# Substitutions in an antibody Fv against the repressor YvoA

The target was the HTH-type transcriptional repressor YvoA from Eubacteriales.

Target sequence: MILNLDFNSDIPIYTQIKEQIIKSIATGDLKLNESLPSVRNMAEEIGVNLHTVNKSYNLLKDEGYINIDRRKGAIVNTLPLEKKMTMLKKSNLH

Starting Fv, numbered sequentially along each chain: VH: EVKLLESGPGLVAPSESLSITCTISGFDITKAGISWIRQPPGKGLEWLGVILLKGKTIFNSLFKSRLSITRDNSKSQVFLEMDSLQTDDTAMYYCAKYKVDAGFDYWGQGTSVTVSS VL: EIVMTQSPKFMSTSIGDRVNITCKATQNIYNYVTWYQQKPGQSPQALIFLASKRFTGVPARFTGSGSGTDFTLTINNVKSEDLADYFCLQIFSMPWTFGSGTKLEIK

Here is the predicted structure of the unmutated complex.
Amino acid sequence: MILNLDFNSDIPIYTQIKEQIIKSIATGDLKLNESLPSVRNMAEEIGVNLHTVNKSYNLLKDEGYINIDRRKGAIVNTLPLEKKMTMLKKSNLH
Amino acid sequence: EVKLLESGPGLVAPSESLSITCTISGFDITKAGISWIRQPPGKGLEWLGVILLKGKTIFNSLFKSRLSITRDNSKSQVFLEMDSLQTDDTAMYYCAKYKVDAGFDYWGQGTSVTVSS
Amino acid sequence: EIVMTQSPKFMSTSIGDRVNITCKATQNIYNYVTWYQQKPGQSPQALIFLASKRFTGVPARFTGSGSGTDFTLTINNVKSEDLADYFCLQIFSMPWTFGSGTKLEIK
């Protein structure tokens, strides 16, 4: 996975990580049941401390974009985006 | 045994470019970030940038437009290039191994760069 | 960027003394502070990471404390080989920034 972080931005790094992962799910670059890198491996790959990566993963979990599995780590869930797409289709019918 | 060794030109004329090589042994340079840091004479340390495990580079914005960091994995070398040098770019230049949450755990001995006409 | 304000700039002490060197960050950086020693004519050497953990081989007389914005390096029982400059580094957020340094002199 390739993240393009802007350390000069006013947007917090943990928000940038979260939003780029959600974008990767929306584009299909991350698929249902695919594993994200571990918090440590992600931190090493993007040059970000463990706390910031863990904060991003917890936000993704709380919003339903990932599930944490003790053996497999962070597992992608596409249901939140599927629900949004369904709601948009219903809105257009009205 | 982890070792890093910088090799550079020593003397550079103003407005010219700097190229420094960090030669590394004792670990796989694709398994850790490699950072460049400089120290002007009698002054503190300035972080310049890092090349990360998969080749992504991140630069200190103060230097971003002038810097390039690249590597050659087969030679175990990391390269710093800096453009448009001025006399205030005179410093000791270091490469260092980055360890997540710990910072720079191994440093090279440094190479002195003097910018003078 | 996160500014690390280090004090004192200079300190003169005697062998056997206890020395405190402080760094203050402009924002919460949790415990993401690393301390370095730079002996005259040498490159920096790592002492303490995550505010309080010693790197392998660092003598126990070097201790680190603090969290949030205020951090302290303590040197207990100062020895003649402790003559050096000392720097803190924050690695919470890029750009990674160093404190301005403390020169420790031995009387």

All structures and binding changes here were computed from modelled interfaces, not measured.

## 1. VH Lys56Met and VL Phe92Ser

VH Lys56, in CDR-H2, only grazed the target's Leu3 and Asn4. VL Phe92, in CDR-L3, hydrogen-bonded through its backbone to target Asn49. The predicted consequence of replacing both was weakened binding, so the starting design remained the reference, the best design so far.

Met56 packed against target Ile46, and Ser92 kept the backbone bond. These contacts did not explain the loss, which could have come from either substitution.

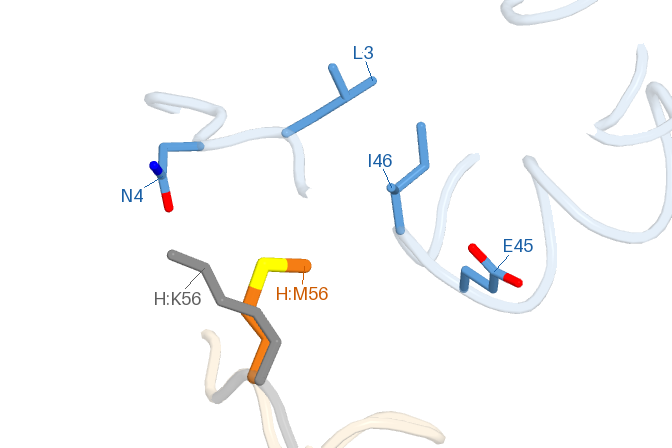
VH Lys56Met near target Leu3, Asn4, Glu45 and Ile46, with the old side chain gray, the new one orange and target residues blue. Each close-up shows one of several predicted models, with close polar atoms joined by dashes; the text goes by what most predictions agree on, which may be fewer bonds.

## 2. VH Leu52Ser and VH Lys54Phe

In CDR-H2, Leu52 lay against the target's Ile46 and Gly47, while Lys54 packed against target Glu45 and formed a salt bridge with it. With both substitutions applied, predicted binding was greatly reduced, and the pair was dropped.

The model found no reliable placement for this variant. Serine offers little hydrophobic surface and phenylalanine cannot pair with a carboxylate, so either could have undermined the grip on this helix end.

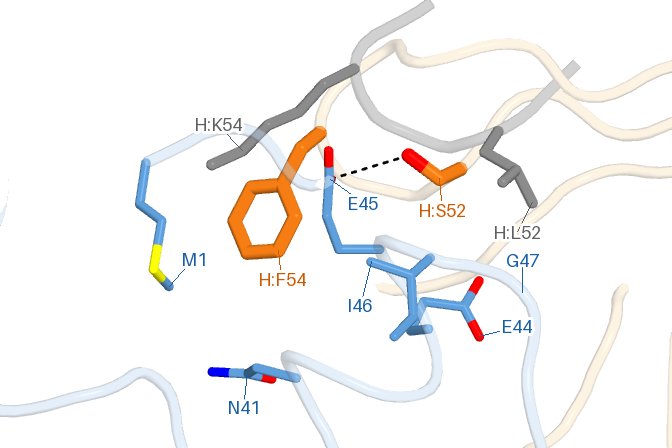
VH Leu52Ser and Lys54Phe beside target Glu44, Glu45, Ile46 and Gly47.

## 3. VL Phe92Tyr

This step added a hydroxyl to VL Phe92, whose contact was the backbone bond to target Asn49. When it came to predicted binding, the variant stayed about where the reference was and was not adopted.

Tyr92 made the same bond. A main-chain interaction need not depend on the tip of the ring, which probably explains the tolerance.

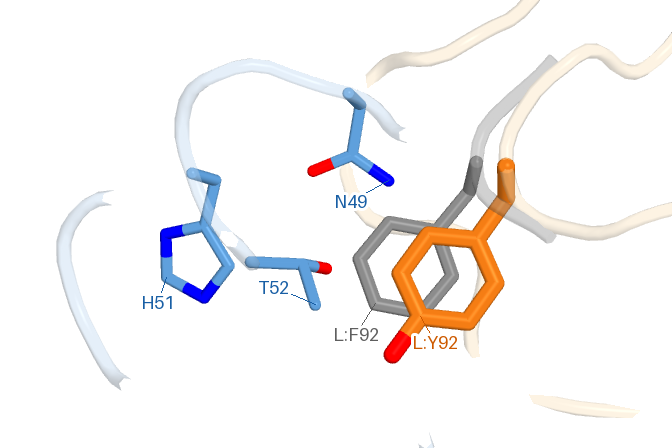
VL Phe92Tyr near target Asn49, His51 and Thr52.

## 4. VH Val100Pro and VL Phe92Tyr

VH Val100, in CDR-H3, sat against the target's Ala43, Glu44 and Leu50. Its replacement was paired with tyrosine at VL 92, the backbone partner of target Asn49. If tested, this variant should come out far behind the reference, according to the model, and it was discarded.

No trustworthy binding pose emerged. Since Phe92Tyr alone had been neutral, proline was the likely cause. It restricts the backbone and removes an amide hydrogen, which may have distorted CDR-H3.

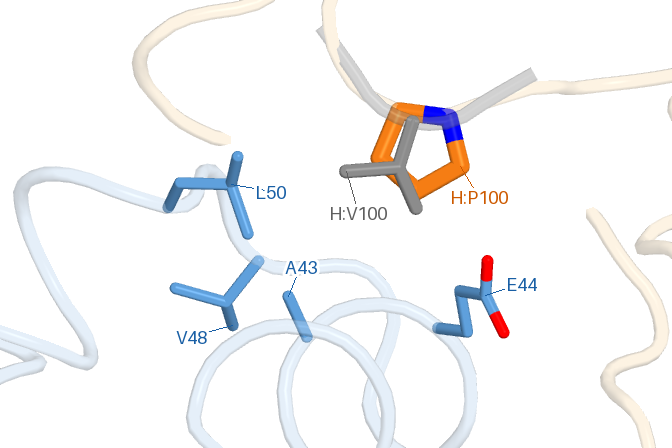
VH Val100Pro, laid onto the earlier design's pose, with target Ala43, Glu44, Val48 and Leu50.

## 5. VH Asp101Ser and VL Tyr30Ala

VH Asp101, in CDR-H3, packed against target Leu50 and hydrogen-bonded to its backbone. VL Tyr30, in CDR-L1, rested on target His51. Given these two substitutions, the variant was expected to fall far short of the reference in binding and was set aside.

Its position on the target was uncertain. The shorter serine may have failed to reach the Leu50 backbone, and alanine would cover little of His51, but the two effects could not be separated.

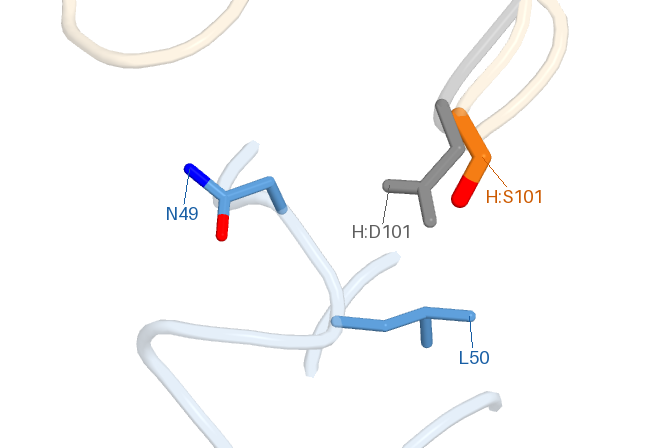
VH Asp101Ser, superposed on the earlier design's pose, beside target Asn49 and Leu50.

## 6. VL Tyr30Gly and VL Tyr32Asp

Both CDR-L1 tyrosines touched target His51. Tyr32 also hydrogen-bonded to that residue's backbone and packed against target Asn49. The computed consequence of exchanging them was weakened binding, leaving the reference unchanged.

Again the model could not settle on a pose. Removing both rings plausibly stripped away the surface that cradled His51, and glycine may also have loosened the loop.

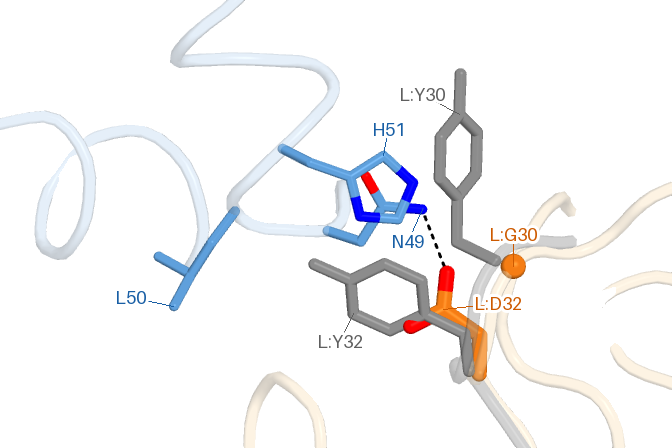
VL Tyr30Gly and Tyr32Asp near target Asn49, Leu50 and His51.

## 7. VH Ile58Val and VL Ser93Thr

VH Ile58, in CDR-H2, packed against Phe7 in a target loop, while VL Ser93, in CDR-L3, had no consistent target contact. With these substitutions applied, predicted binding was enhanced, and the variant became the reference.

Val58 still met Phe7, and Thr93 lightly brushed target Phe7 and Ile13. VH Leu53, already against target Glu44, gained packing on Glu45. Removing a methyl group on one chain and adding one on the other may have improved the fit around Phe7, though neither change was tried alone.

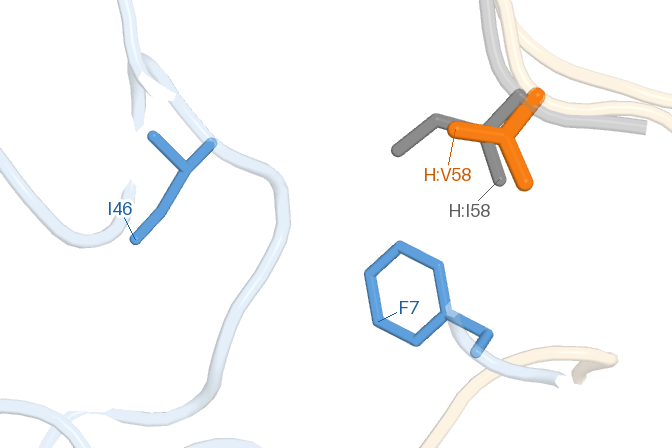
VH Ile58Val beside target Phe7 and Ile46.

## 8. VL Tyr30Val

Here a small branched side chain replaced the VL Tyr30 ring that lay on target His51. As for binding, the prediction stayed roughly where it was, and tyrosine was retained.

Val30 made only glancing contact with His51, so close packing here seemed dispensable. In hindsight, that pointed toward VH Asp101Ser in step 5 and VL Tyr32Asp in step 6, although alanine and glycine at VL 30 might behave differently from valine.

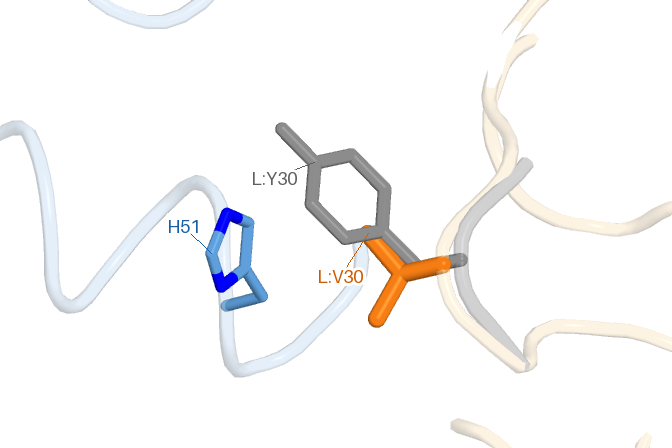
VL Tyr30Val next to target His51.

## 9. VL Met94Arg

VL Met94, in CDR-L3, packed against the target's Phe7 and Gly47. If tested, the arginine variant would be expected to come out behind the reference, so methionine stayed.

Arg94 kept contact with Phe7 and hydrogen-bonded to the backbone of target Ile46 and Gly47. However, its packing on Gly47 disappeared, as did that of VH Val58 on Phe7. The new bonds probably failed to repay the disturbed packing and the cost of putting a charge beside a hydrophobic patch.

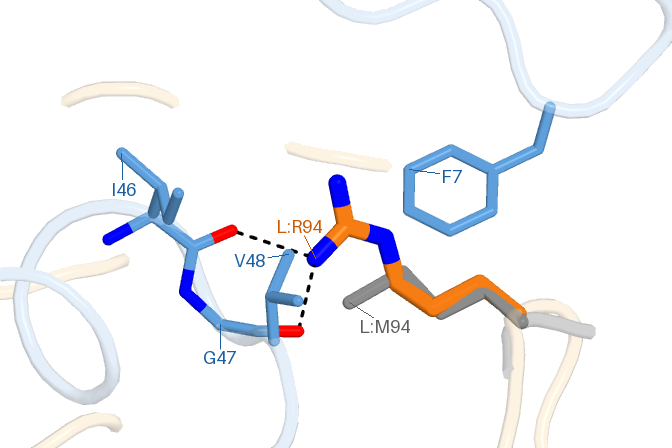
VL Met94Arg among target Phe7, Ile46, Gly47 and Val48.

## 10. VH Val100Thr and VL Phe92Tyr

VH Val100 touched the target's Ala43, Glu44 and Leu50, and VL Phe92 made its backbone bond to target Asn49. Given threonine and tyrosine in their places, the variant was expected to surpass the reference in binding, and both were carried forward.

Thr100 packed only against Leu50, Tyr92 kept the bond, and VH Asp101 gained packing on Asn49. Phe92Tyr had been neutral in an earlier background, making threonine the likelier contributor. It resembles valine in shape but carries a hydroxyl, which may suit the polar surroundings near Glu44.

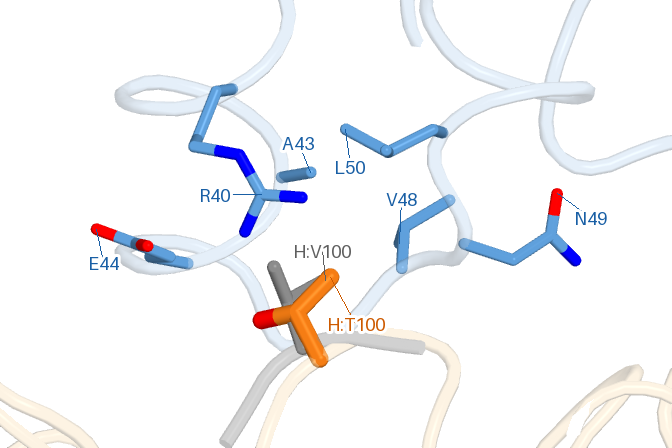
VH Val100Thr near target Arg40, Ala43, Glu44, Asn49 and Leu50.

## 11. VL Tyr30His

This step put a smaller, more polar ring in place of VL Tyr30, which packed against target His51. The predicted consequence was essentially preserved binding, and the reference stood.

His30 also lay against His51. Together with the valine result, this suggested a permissive position where the exact side chain mattered little.

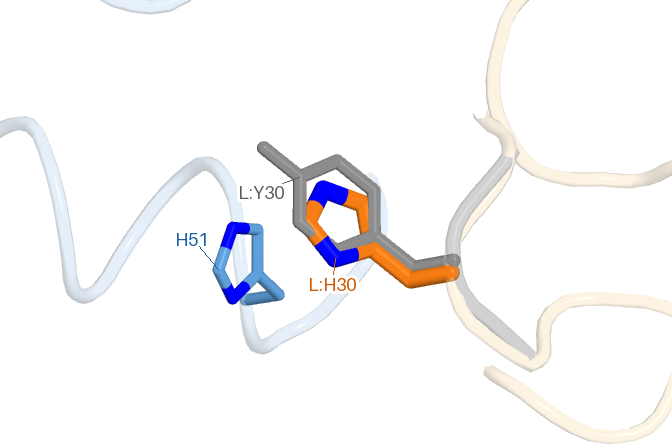
VL Tyr30His next to target His51.

## 12. VH Thr100Val and VL Met94Lys

VH Thr100, against target Leu50, reverted to valine, while lysine replaced VL Met94 at the target's Phe7 and Gly47. With both applied, modelled binding was reduced, and neither was kept.

Val100 regained target Ala43 and Glu44. Lys94 stayed on Phe7 but traded packing on Gly47 for a hydrogen bond to its backbone, much as arginine had. Steps 9 and 10 suggested that both substitutions could have contributed, and that extra contacts need not mean stronger predicted binding.

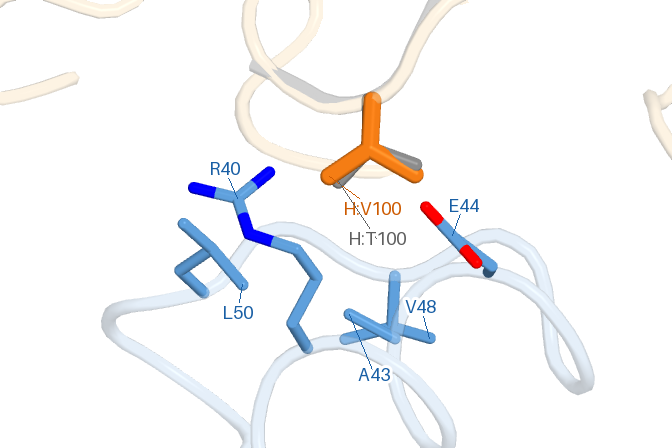
VH Thr100Val near target Arg40, Ala43, Glu44 and Leu50.

## 13. VH Leu52Met and VL Tyr32Leu

VH Leu52 covered the target's Ile46 and Gly47. VL Tyr32 packed against target Asn49 and His51 and bonded to the His51 backbone. When it came to this pair, predicted binding got worse, and the reference was retained.

Met52 touched only Gly47, and Leu32 only Asn49. Leucine has no side-chain group for hydrogen bonding, and unbranched methionine may have fitted Ile46 less snugly. Either loss could account for the result.

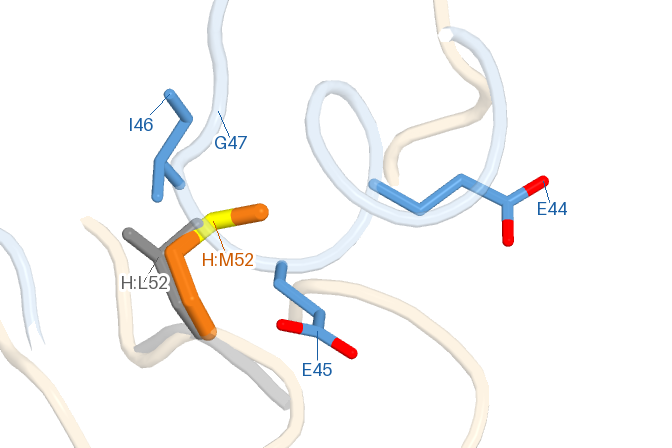
VH Leu52Met beside target Glu44, Glu45, Ile46 and Gly47.

## 14. VH Leu52Gly and VL Tyr32Trp

The same positions changed again: VH Leu52 at target Ile46 and Gly47, and VL Tyr32 at target Asn49 and His51. If tested, this variant should by prediction finish far behind the reference, and it was not taken further.

No dependable pose was found. Glycine removes the packing side chain entirely, while tryptophan is bulkier than tyrosine and lacks its hydroxyl. Both were plausible causes.

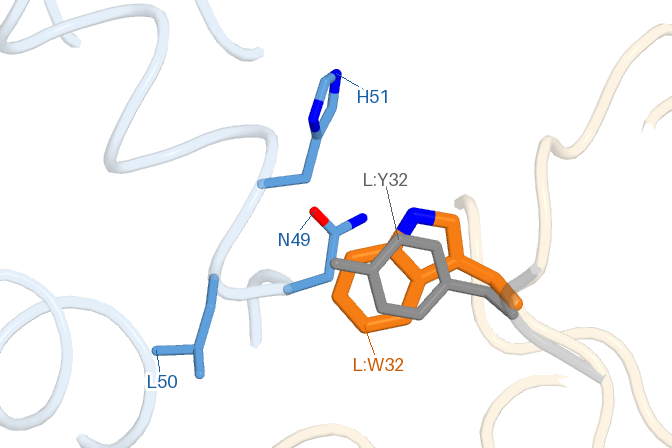
VL Tyr32Trp, laid onto the earlier design's pose, with target Asn49, Leu50 and His51.

## 15. VH Thr100Arg and VL Met94Leu

VH Thr100 sat against target Leu50, and VL Met94 against target Phe7 and Gly47. Given arginine and leucine there, the variant was expected to fall far short of the reference in binding, and it was dropped.

The model could not place it with confidence. Arginine may have been too long for a site that accommodated valine and threonine, but a poor fit of branched leucine at VL 94 could not be excluded.

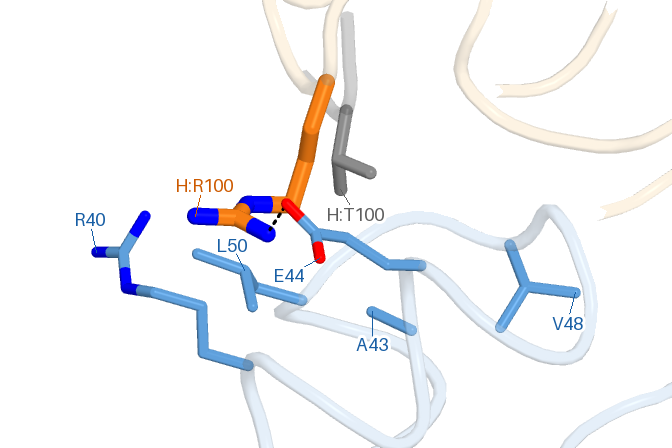
VH Thr100Arg near target Arg40, Ala43, Glu44 and Leu50.

## 16. VL Trp96Arg

VL Trp96, in CDR-L3, made only marginal contact with target Gly47. The predicted consequence of substituting arginine was strengthened binding, and this variant became the reference.

Arg96 hydrogen-bonded to the Gly47 backbone, while VH Leu52 lost its Gly47 contact but kept target Ile46. Arginine is a good donor to backbone carbonyls, and here it probably paid off because it replaced a ring that contributed little. Unlike Arg94, it left the packing around target Phe7 intact.

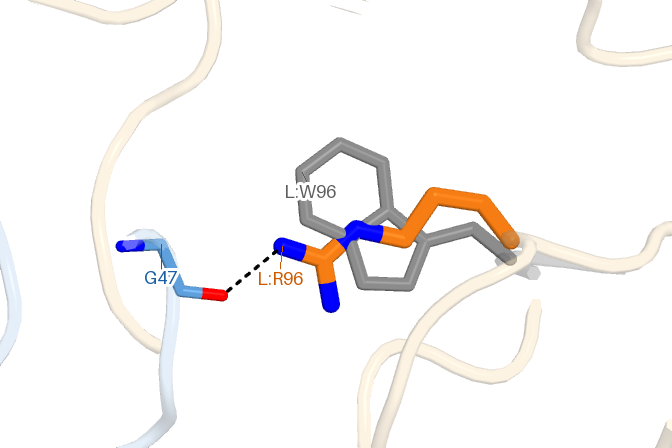
VL Trp96Arg beside target Gly47.

## What the predictions favor against YvoA

The best design came from step 16 and carried VH Ile58Val and Val100Thr with VL Phe92Tyr, Ser93Thr and Trp96Arg. Its interface was modelled confidently, and its predicted binding was far better than at the start.

Final sequence: VH: EVKLLESGPGLVAPSESLSITCTISGFDITKAGISWIRQPPGKGLEWLGVILLKGKTVFNSLFKSRLSITRDNSKSQVFLEMDSLQTDDTAMYYCAKYKTDAGFDYWGQGTSVTVSS VL: EIVMTQSPKFMSTSIGDRVNITCKATQNIYNYVTWYQQKPGQSPQALIFLASKRFTGVPARFTGSGSGTDFTLTINNVKSEDLADYFCLQIYTMPRTFGSGTKLEIK

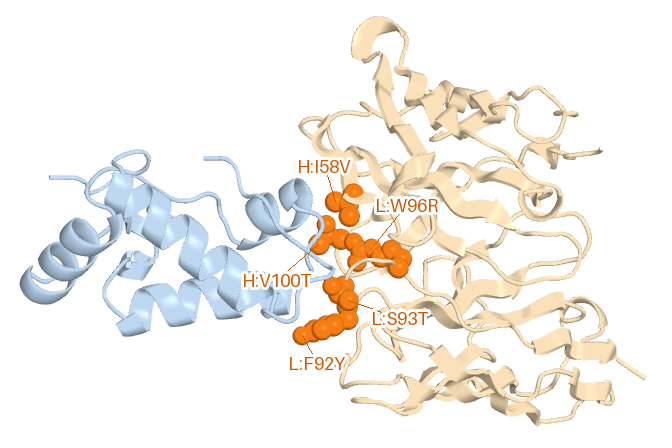
The final complex, with the target pale blue, the binder pale orange and side chains that differ from the start as orange spheres.

The interface centered on the target stretch from Glu44 to His51, plus Phe7. The predictions favor hydrophobic side chains at VH Leu52 against Ile46, and at VH Val58 and VL Met94 around Phe7, with VL Thr93 nearby. At the acidic helix end, VH Leu53 packed on Glu44 and Glu45, and VH Lys54 supplied the countercharge to Glu45. VH Lys56 hydrogen-bonded to target Asn4.

They also favor polar partners for the target's backbone: VL Arg96 for Gly47, VH Asp101 for Leu50 and VL Tyr32 for His51. VH 100 appeared to need a compact residue, preferably threonine. VL 92 bonded to target Asn49 through its main chain and accepted phenylalanine or tyrosine, while VL 30 tolerated tyrosine, histidine or valine.

The predictions argue against a positive charge at VL 94 and proline at VH 100. With less certainty, since these changes came only in pairs, they also disfavor arginine at VH 100 and replacing VH Leu52, VH Lys54, VH Asp101 or VL Tyr32.